Designing a minibinder against MerD

A tyrosine on one of the target's strands stood out at this site, with binder side chains gathered around it. The target was MerD, an HTH-type transcriptional regulator from Pseudomonadota, and the binder was a helical protein of 68 residues. Every structure and outcome here was computed, and none was measured.

The target sequence: MNAYTVSRLALDAGVSVHIVRDYLLRGLLRPVACTTGGYGLFDDAALQRLCFVRAAFEAGVGLDVLTRLCRALDAPDAGEAAVWLTELRQLVERRQRALAGLEVQLSALRAEVARQEGALP

The starting binder: GKIISKEEFLKYLEKFIKMAKKDGDEIAYNALKDFKEMVENASEEEYKKLWEDDGEEMFDFFYEKYFN

Predicted complex (target, then binder):
Amino acid sequence: MNAYTVSRLALDAGVSVHIVRDYLLRGLLRPVACTTGGYGLFDDAALQRLCFVRAAFEAGVGLDVLTRLCRALDAPDAGEAAVWLTELRQLVERRQRALAGLEVQLSALRAEVARQEGALP
Amino acid sequence: GKIISKEEFLKYLEKFIKMAKKDGDEIAYNALKDFKEMVENASEEEYKKLWEDDGEEMFDFFYEKYFN
Repeated sequence: MNAYTVSRLALDAGVSVHIVRDYLLRGLLRPVACTTGGYGLFDDAALQRLCFVRAAFEAGVGLDVLTRLCRALDAPDAGEAAVWLTELRQLVERRQRALAGLEVQLSALRAEVARQEGALP
Repeated sequence: GKIISKEEFLKYLEKFIKMAKKDGDEIAYNALKDFKEMVENASEEEYKKLWEDDGEEMFDFFYEKYFN
């Protein structure tokens, strides 16, 4: 079984140790063993969870939603997790549409600026 | 806290690894081995960051566990 420190998780996920510790406090990550007095050790599942949470956060998913999802994934009953995964999918779809719309508007603005610059005497 | 030299910390990590193996603590053993490798490959500047971010807390925990 692979086992990792906070430093290894941070390195492999491309985040600071501060972020890993913040996610521990929020319940987004759980250590696998050897913690008395707060020092944690982690397994491959914890790394996969951290990478998932970071990808979702960078896509604009709030930490409150992610905390609820992670609690549901850790529960013995998968029903609540399915609800939160559906809501997450819907949020991702809305953000993709918003970003696509923004890209269209940015293209139009760039074209207008270019026309204005070419029209200057 | 007080930073110890990279060389001194590596010596303690070797002792912690041996104790974890002797205790059959496979999780601690694997994590300590991986961290020792990270320290071995670190520049002095990178080591300082590893110590501040993680190494001091790890040292305090395992020192208390194995030597008290």

That tyrosine was Y39. In the starting model, the binder's fourth helix packed against it, while the second helix lay along the target's N-terminal stretch, from M1 to R8. The end of the binder's third helix and the following loop reached the target's S7, V17 and R21. Each mutant was built on the best design so far, the incumbent, and compared with it. Mutations always refer to binder positions.

F35I changed a phenylalanine in the second helix that packed on the target's T5 and S7. The mutant was predicted to come out behind the incumbent, and it could not be placed on the target with confidence. Isoleucine is also hydrophobic, but it is shorter and branches near the backbone, so it may have failed to fill the space left by the flat ring.

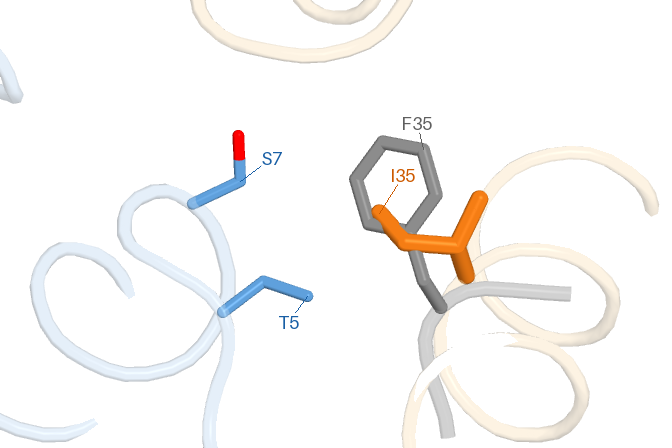
F35I beside the target's T5 and S7, with the old side chain in gray, the new one in orange and target residues in blue. Each close-up shows one of several predicted models, with close polar atoms joined by dashes; the description keeps to bonds found in a majority of the models.

D34L replaced the neighboring aspartate, which packed on the target's R8 and formed a salt bridge with it. Relative to the incumbent, predicted binding deteriorated sharply. No reliable bound structure emerged. Leucine offers an arginine neither charge nor hydrogen bonds, and its bulk may have been hard to accommodate.

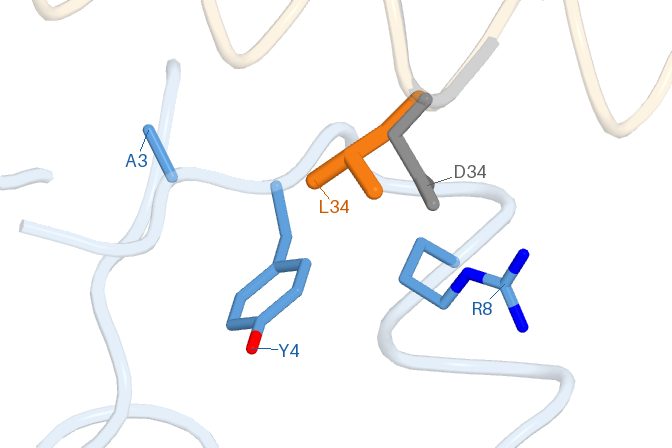
D34L, overlaid on the earlier pose, with the target's A3, Y4 and R8.

D53L altered an aspartate in the third helix that packed on the target's V17 and used its backbone to hydrogen-bond with R21. As a result, computed affinity fell steeply, and the binding mode became uncertain. Leucine might seem a natural partner for valine, but the aspartate's negative charge may have mattered so close to an arginine.

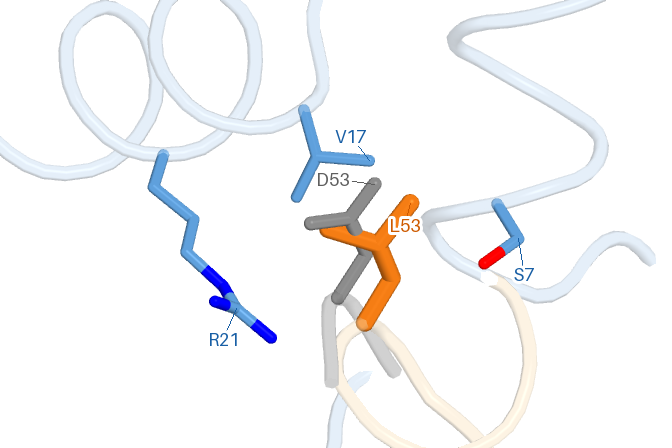
D53L with the target's S7, V17 and R21.

M38Y swapped out a second-helix methionine that rested on the target's S7 and R8. In the model it appeared to impair binding. With no trustworthy pose, the cause could only be guessed: a broad, rigid ring may not have fitted where a slender chain could bend.

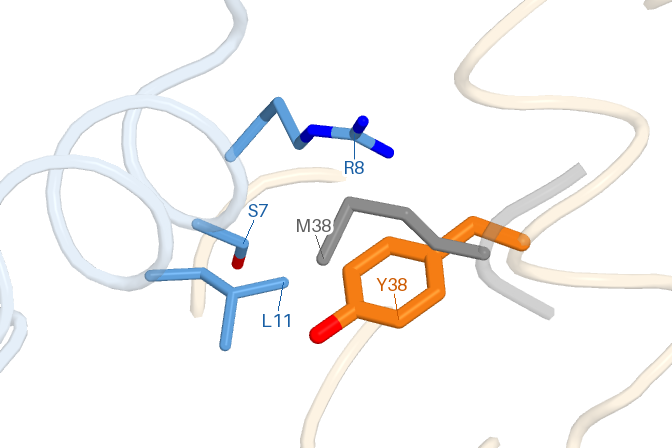
M38Y with the target's S7, R8 and L11.

D53P returned to the aspartate that met the target's V17 and R21. This mutant was expected to finish far behind the incumbent, and it found no dependable placement. Like leucine, proline removed the charge. It also disrupts helices, and could have shifted the backbone that bonded to R21.

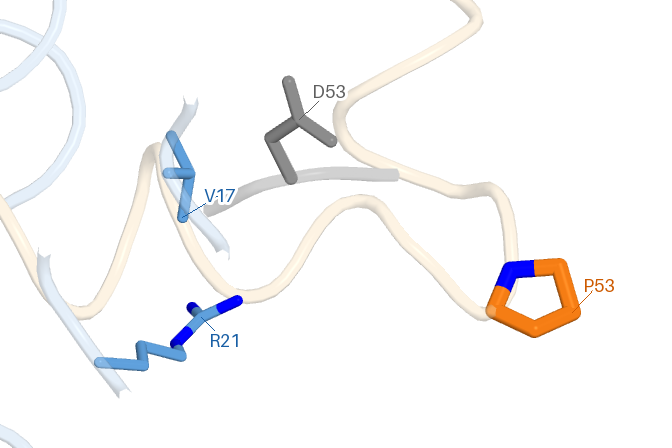
D53P, overlaid on the earlier pose, with the target's V17 and R21.

M38K put a lysine in place of the methionine on the target's S7 and R8. Modeled binding became much worse, and the complex could not be predicted with confidence. Lysine is about as slender and flexible as methionine, so the likelier problem was a positive charge next to R8.

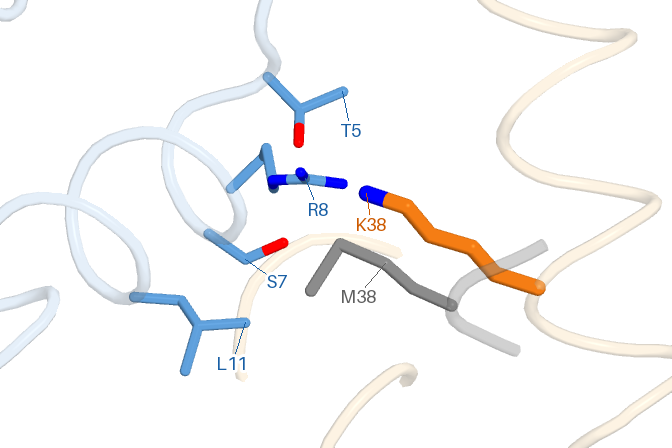
M38K with the target's T5, S7, R8 and L11.

E57D shortened a fourth-helix glutamate that formed a salt bridge with the target's R21 and packed on Y39. Predicted affinity decreased, leaving the pose in doubt. Since the charge was unchanged, reach was a plausible explanation: one methylene fewer may have made it hard to serve both target residues.

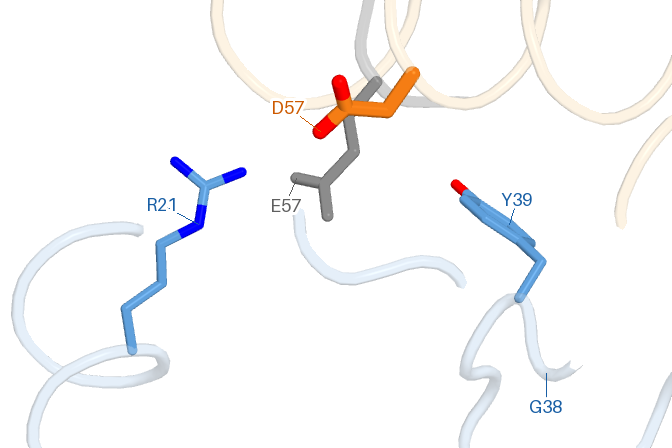
E57D with the target's R21, G38 and Y39.

D34E lengthened the aspartate paired with the target's R8. The mutation appeared to weaken binding in the model, though by less than leucine had. It gave no convincing bound arrangement. Keeping the negative charge was not enough, which suggested that the extra length was unwelcome.

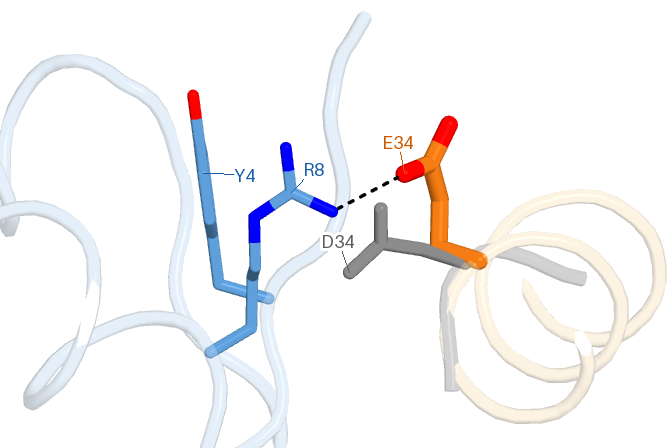
D34E with the target's Y4 and R8.

D34S exchanged the same R8-bound aspartate for a serine. This mutant was predicted to come out ahead, and it became the incumbent. A hydrogen bond to R8 replaced the salt bridge. Elsewhere, the binder's M38 gained packing on the target's L11 and its F61 on T35, while its I27 lost the target's C34. Taken with the leucine and glutamate results, this suggested that a small polar side chain let the helix settle better, which was worth more than the salt bridge.

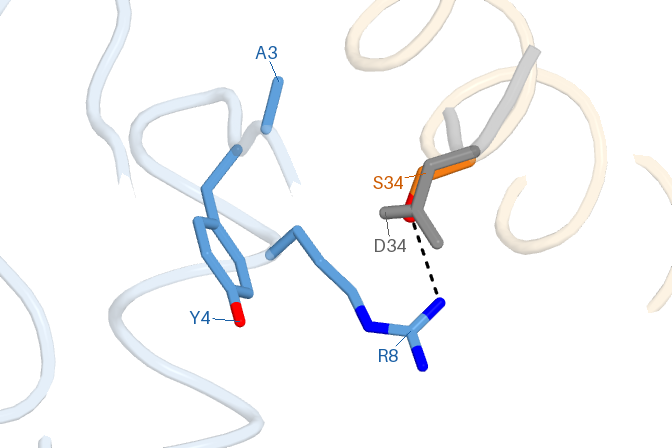
D34S with the target's A3, Y4 and R8.

D54A trimmed an aspartate in the loop between the third and fourth helices. It had hydrogen-bonded to the side chains of the target's T5, S7 and Y39 and to the backbone of V6 and S7, while also packing on V6 and S7. Predicted binding deteriorated badly, with no credible pose remaining. A methyl group cannot accept hydrogen bonds, so alanine probably left this cluster of target donors without a partner.

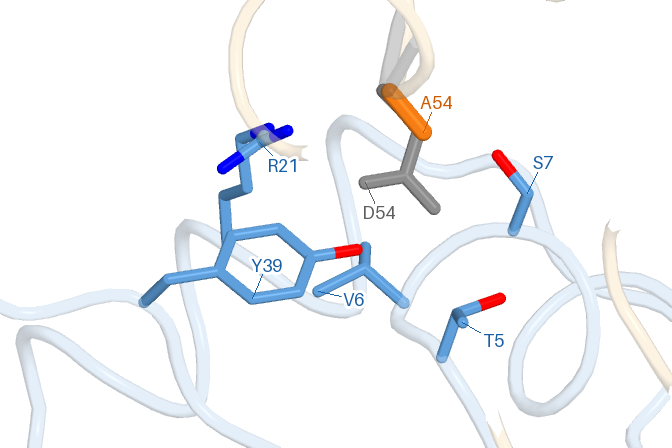
D54A, overlaid on the earlier pose, with the target's T5, V6, S7, R21 and Y39.

K65E reversed the charge of a fourth-helix lysine that had no lasting contact with the target. Computed affinity increased, and the mutation was carried forward with D34S. The glutamate hydrogen-bonded to the backbone and side chain of the target's T36, probably securing the end of the helix. Lysine, a hydrogen-bond donor, could not have paired with a backbone NH as a carboxylate can.

Other contacts shifted too. The binder's S34 traded its side-chain bond to the target's R8 for one made through its own backbone, and gained a bond to the backbone of A3. The binder's F61 picked up the target's G37, while its A31 lost L41 and its F35 lost S7.

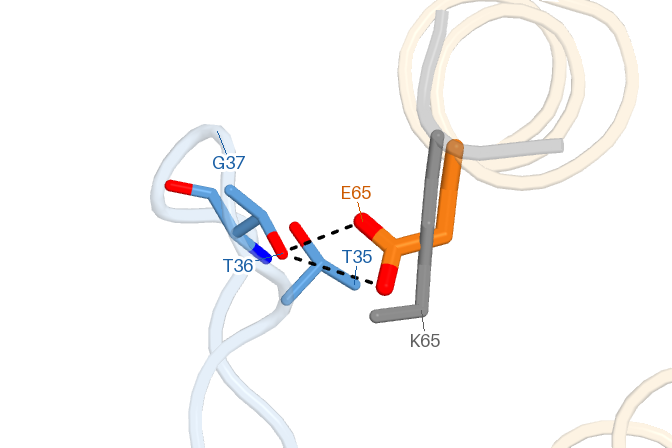
K65E with the target's T35, T36 and G37.

S34W, D54H, F61W and F62G came together. The serine had bonded to the target's A3 and R8, and the aspartate to T5, S7 and Y39. Both phenylalanines had packed on Y39, with F61 also touching G37 and F62 touching T35 and L41. In the model, the combination appeared to impair binding severely, and no pose could be trusted. Crowding at position 34, the missing carboxylate and the hole left by glycine were all plausible causes, but they could not be separated.

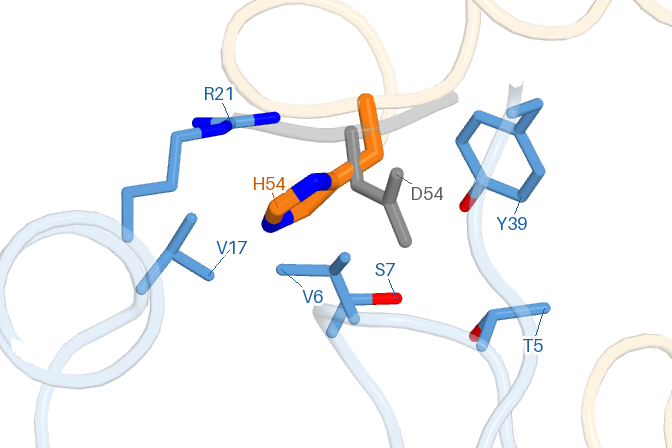
D54H, overlaid on the earlier pose, with the target's T5, V6, S7, V17, R21 and Y39.

D54Y changed only the loop aspartate that bonded to the target's T5, S7 and Y39. The mutant was expected to trail the incumbent by a wide margin, and its position on the target was unresolved. With both alanine and tyrosine faring so poorly, the site seemed to need a compact carboxylate, which neither a methyl group nor a bulky phenol could imitate.

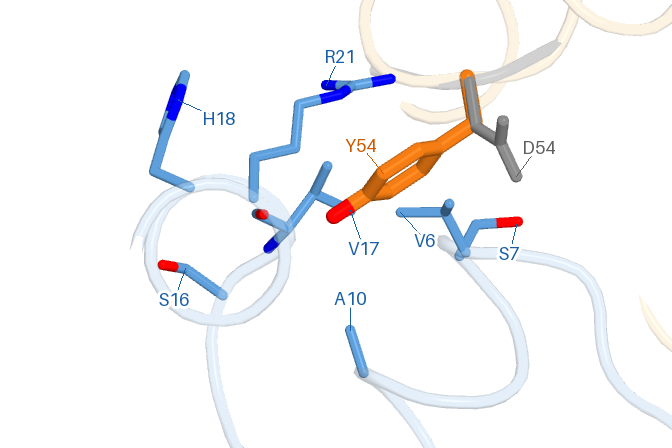
D54Y with target residues including V6, S7, V17, H18 and R21.

F9M, D23K, N30Y and F61Y were made as a set. The binder's F9 and D23, both in the first helix, had no steady target contacts. Its N30 hydrogen-bonded to the backbone of the target's M1, and its F61 packed on G37 and Y39. Predicted binding improved, and all four mutations passed into the new incumbent.

The binder's M9 and K23 still made no steady contact. Its Y30 packed on the target's M1 and A3, its Y61 kept the packing on G37 and Y39, and its D54 lost the bond to T5. The added surface at position 30 could have helped, but no mutant isolated it, so the credit belonged to the set.

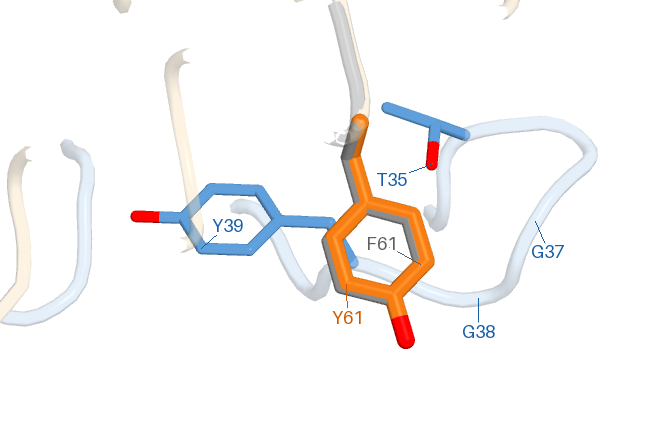
F61Y with the target's T35, G37, G38 and Y39.

M19K changed a first-helix methionine that did not consistently touch the target. Computed affinity held roughly steady, and the incumbent stayed. The lysine made no lasting contact either, as would be expected of a position away from the interface.

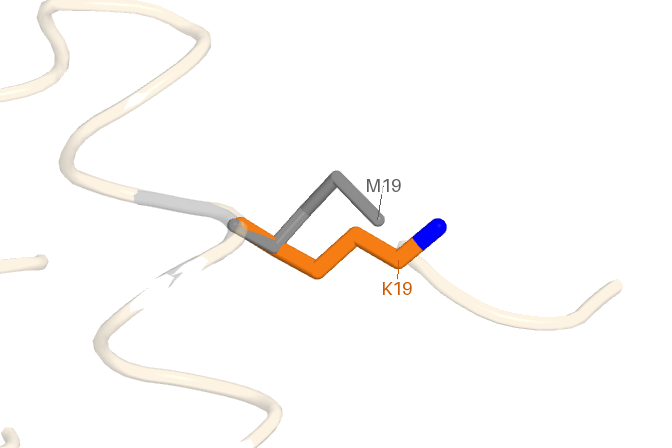
M19K, with no target residue near enough to be drawn.

F35N, M38D, F62M and E65H were combined. The binder's F35 had packed on the target's T5, its M38 on S7, R8 and L11, and its F62 on T35, Y39 and L41, while its E65 bonded to the backbone of T36. The set appeared to damage modeled binding heavily, and yielded no reliable complex. Losing aromatic and hydrophobic packing along with the glutamate may have been too much, though no single mutation could be blamed.

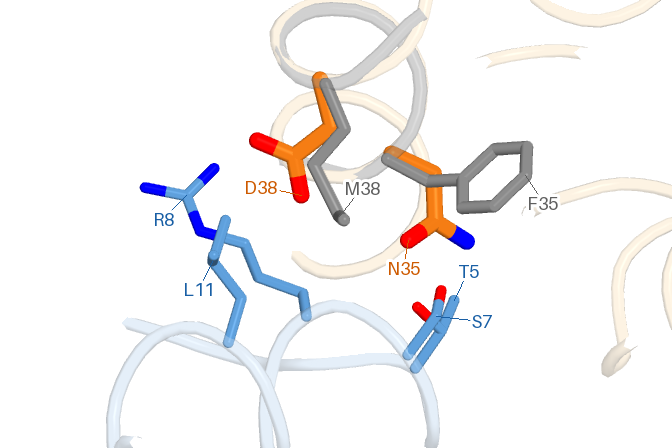
M38D and F35N, overlaid on the earlier pose, with the target's T5, S7, R8 and L11.

E64D shortened a fourth-helix glutamate with no steady partner on the target. The mutant was predicted to finish about level with the incumbent and was not kept. The aspartate likewise had no partner. The binder's D54 gained a salt bridge with the target's R21, and its E65 packed on T36, but these additions brought no clear benefit.

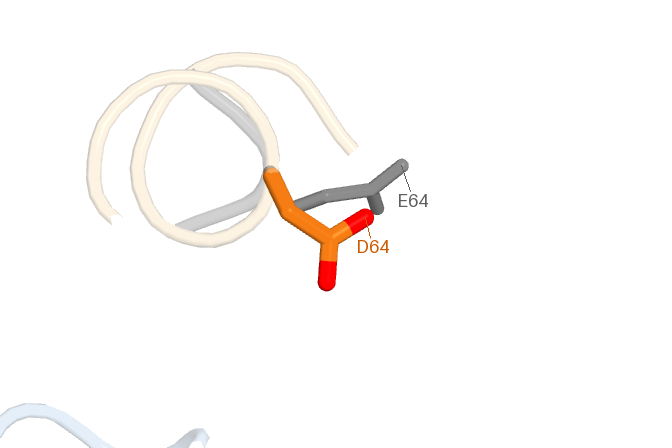
E64D, with no target residue close enough to show.

M38Q replaced the methionine lying on the target's S7, R8 and L11. Predicted binding persisted essentially unchanged, so the incumbent remained. Glutamine kept that packing and added hydrogen bonds to the S7 side chain and the backbone of S7 and R8. Meanwhile, the binder's D54 lost its hold on S7 and gained a salt bridge with R21, so gains and losses may have canceled. Unlike tyrosine or lysine, tried on the starting design, glutamine is both flexible and neutral, which could explain why it was tolerated.

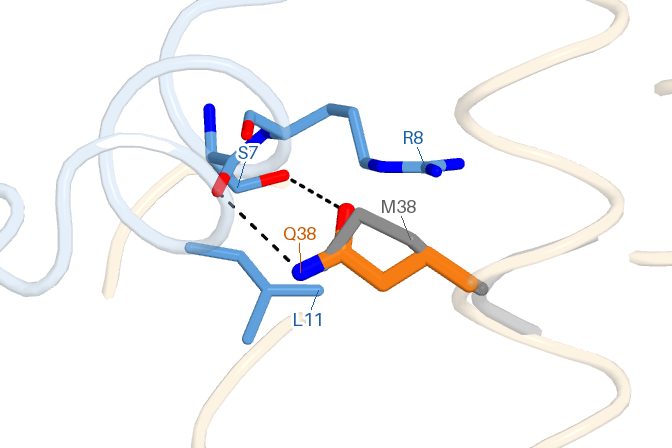
M38Q with the target's S7, R8 and L11.

E26F, A28R, E37L and F62L were introduced together. The binder's E26 had only grazed the target's M1, and its A28 had brushed L41. Its E37 formed a salt bridge with R8, and its F62 packed on T35, Y39 and L41. Computed affinity dropped sharply, and the binder had no well-defined place on the target. Removing the salt bridge and the ring were reasonable suspects, but so was adding bulk at positions 26 and 28.

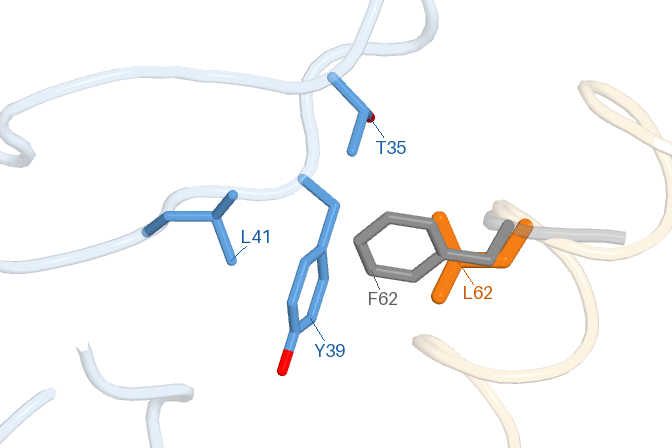
F62L, overlaid on the earlier pose, with the target's T35, Y39 and L41.

The best design overall carried D34S, K65E and the set of F9M, D23K, N30Y and F61Y. It was predicted to bind far better than the starting design, and its interface was modeled with confidence.

Its sequence: GKIISKEEMLKYLEKFIKMAKKKGDEIAYYALKSFKEMVENASEEEYKKLWEDDGEEMFDYFYEEYFN

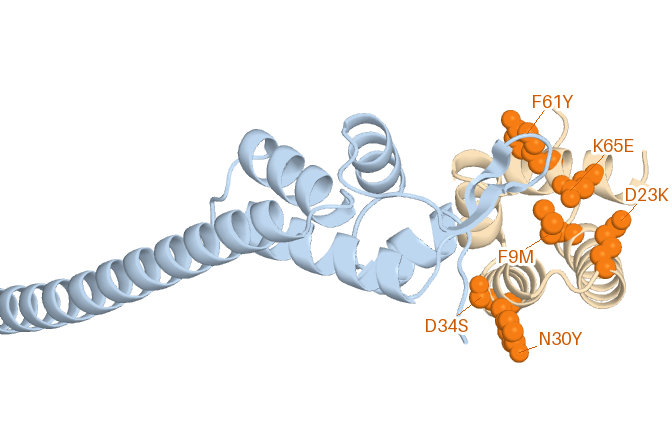
The final complex, with the target in pale blue, the binder in pale orange and the side chains that differ from the start as orange spheres.

For this target, the predictions favored well-placed acids: a compact aspartate at binder position 54 bonding to the target's S7 and Y39, an aspartate at 53 near V17 and R21, a glutamate at 57 long enough to reach R21, and a glutamate at 65 for the backbone of T36. The binder's M58, Y61 and F62 packed around the target's Y39, and its E37 paired with R8, though none of these was tested alone.

Along the second helix, the predictions favored a small polar residue at 34, phenylalanine at 35, and a neutral, flexible methionine or glutamine at 38. The binder's I27, Y30 and A31 covered the target's N-terminal stretch, while positions 19 and 64 tolerated the changes tried. The things to avoid, on these predictions, were larger side chains at 34, a ring or positive charge at 38, isoleucine at 35, a shorter acid at 57, and giving up either aspartate at 53 or 54.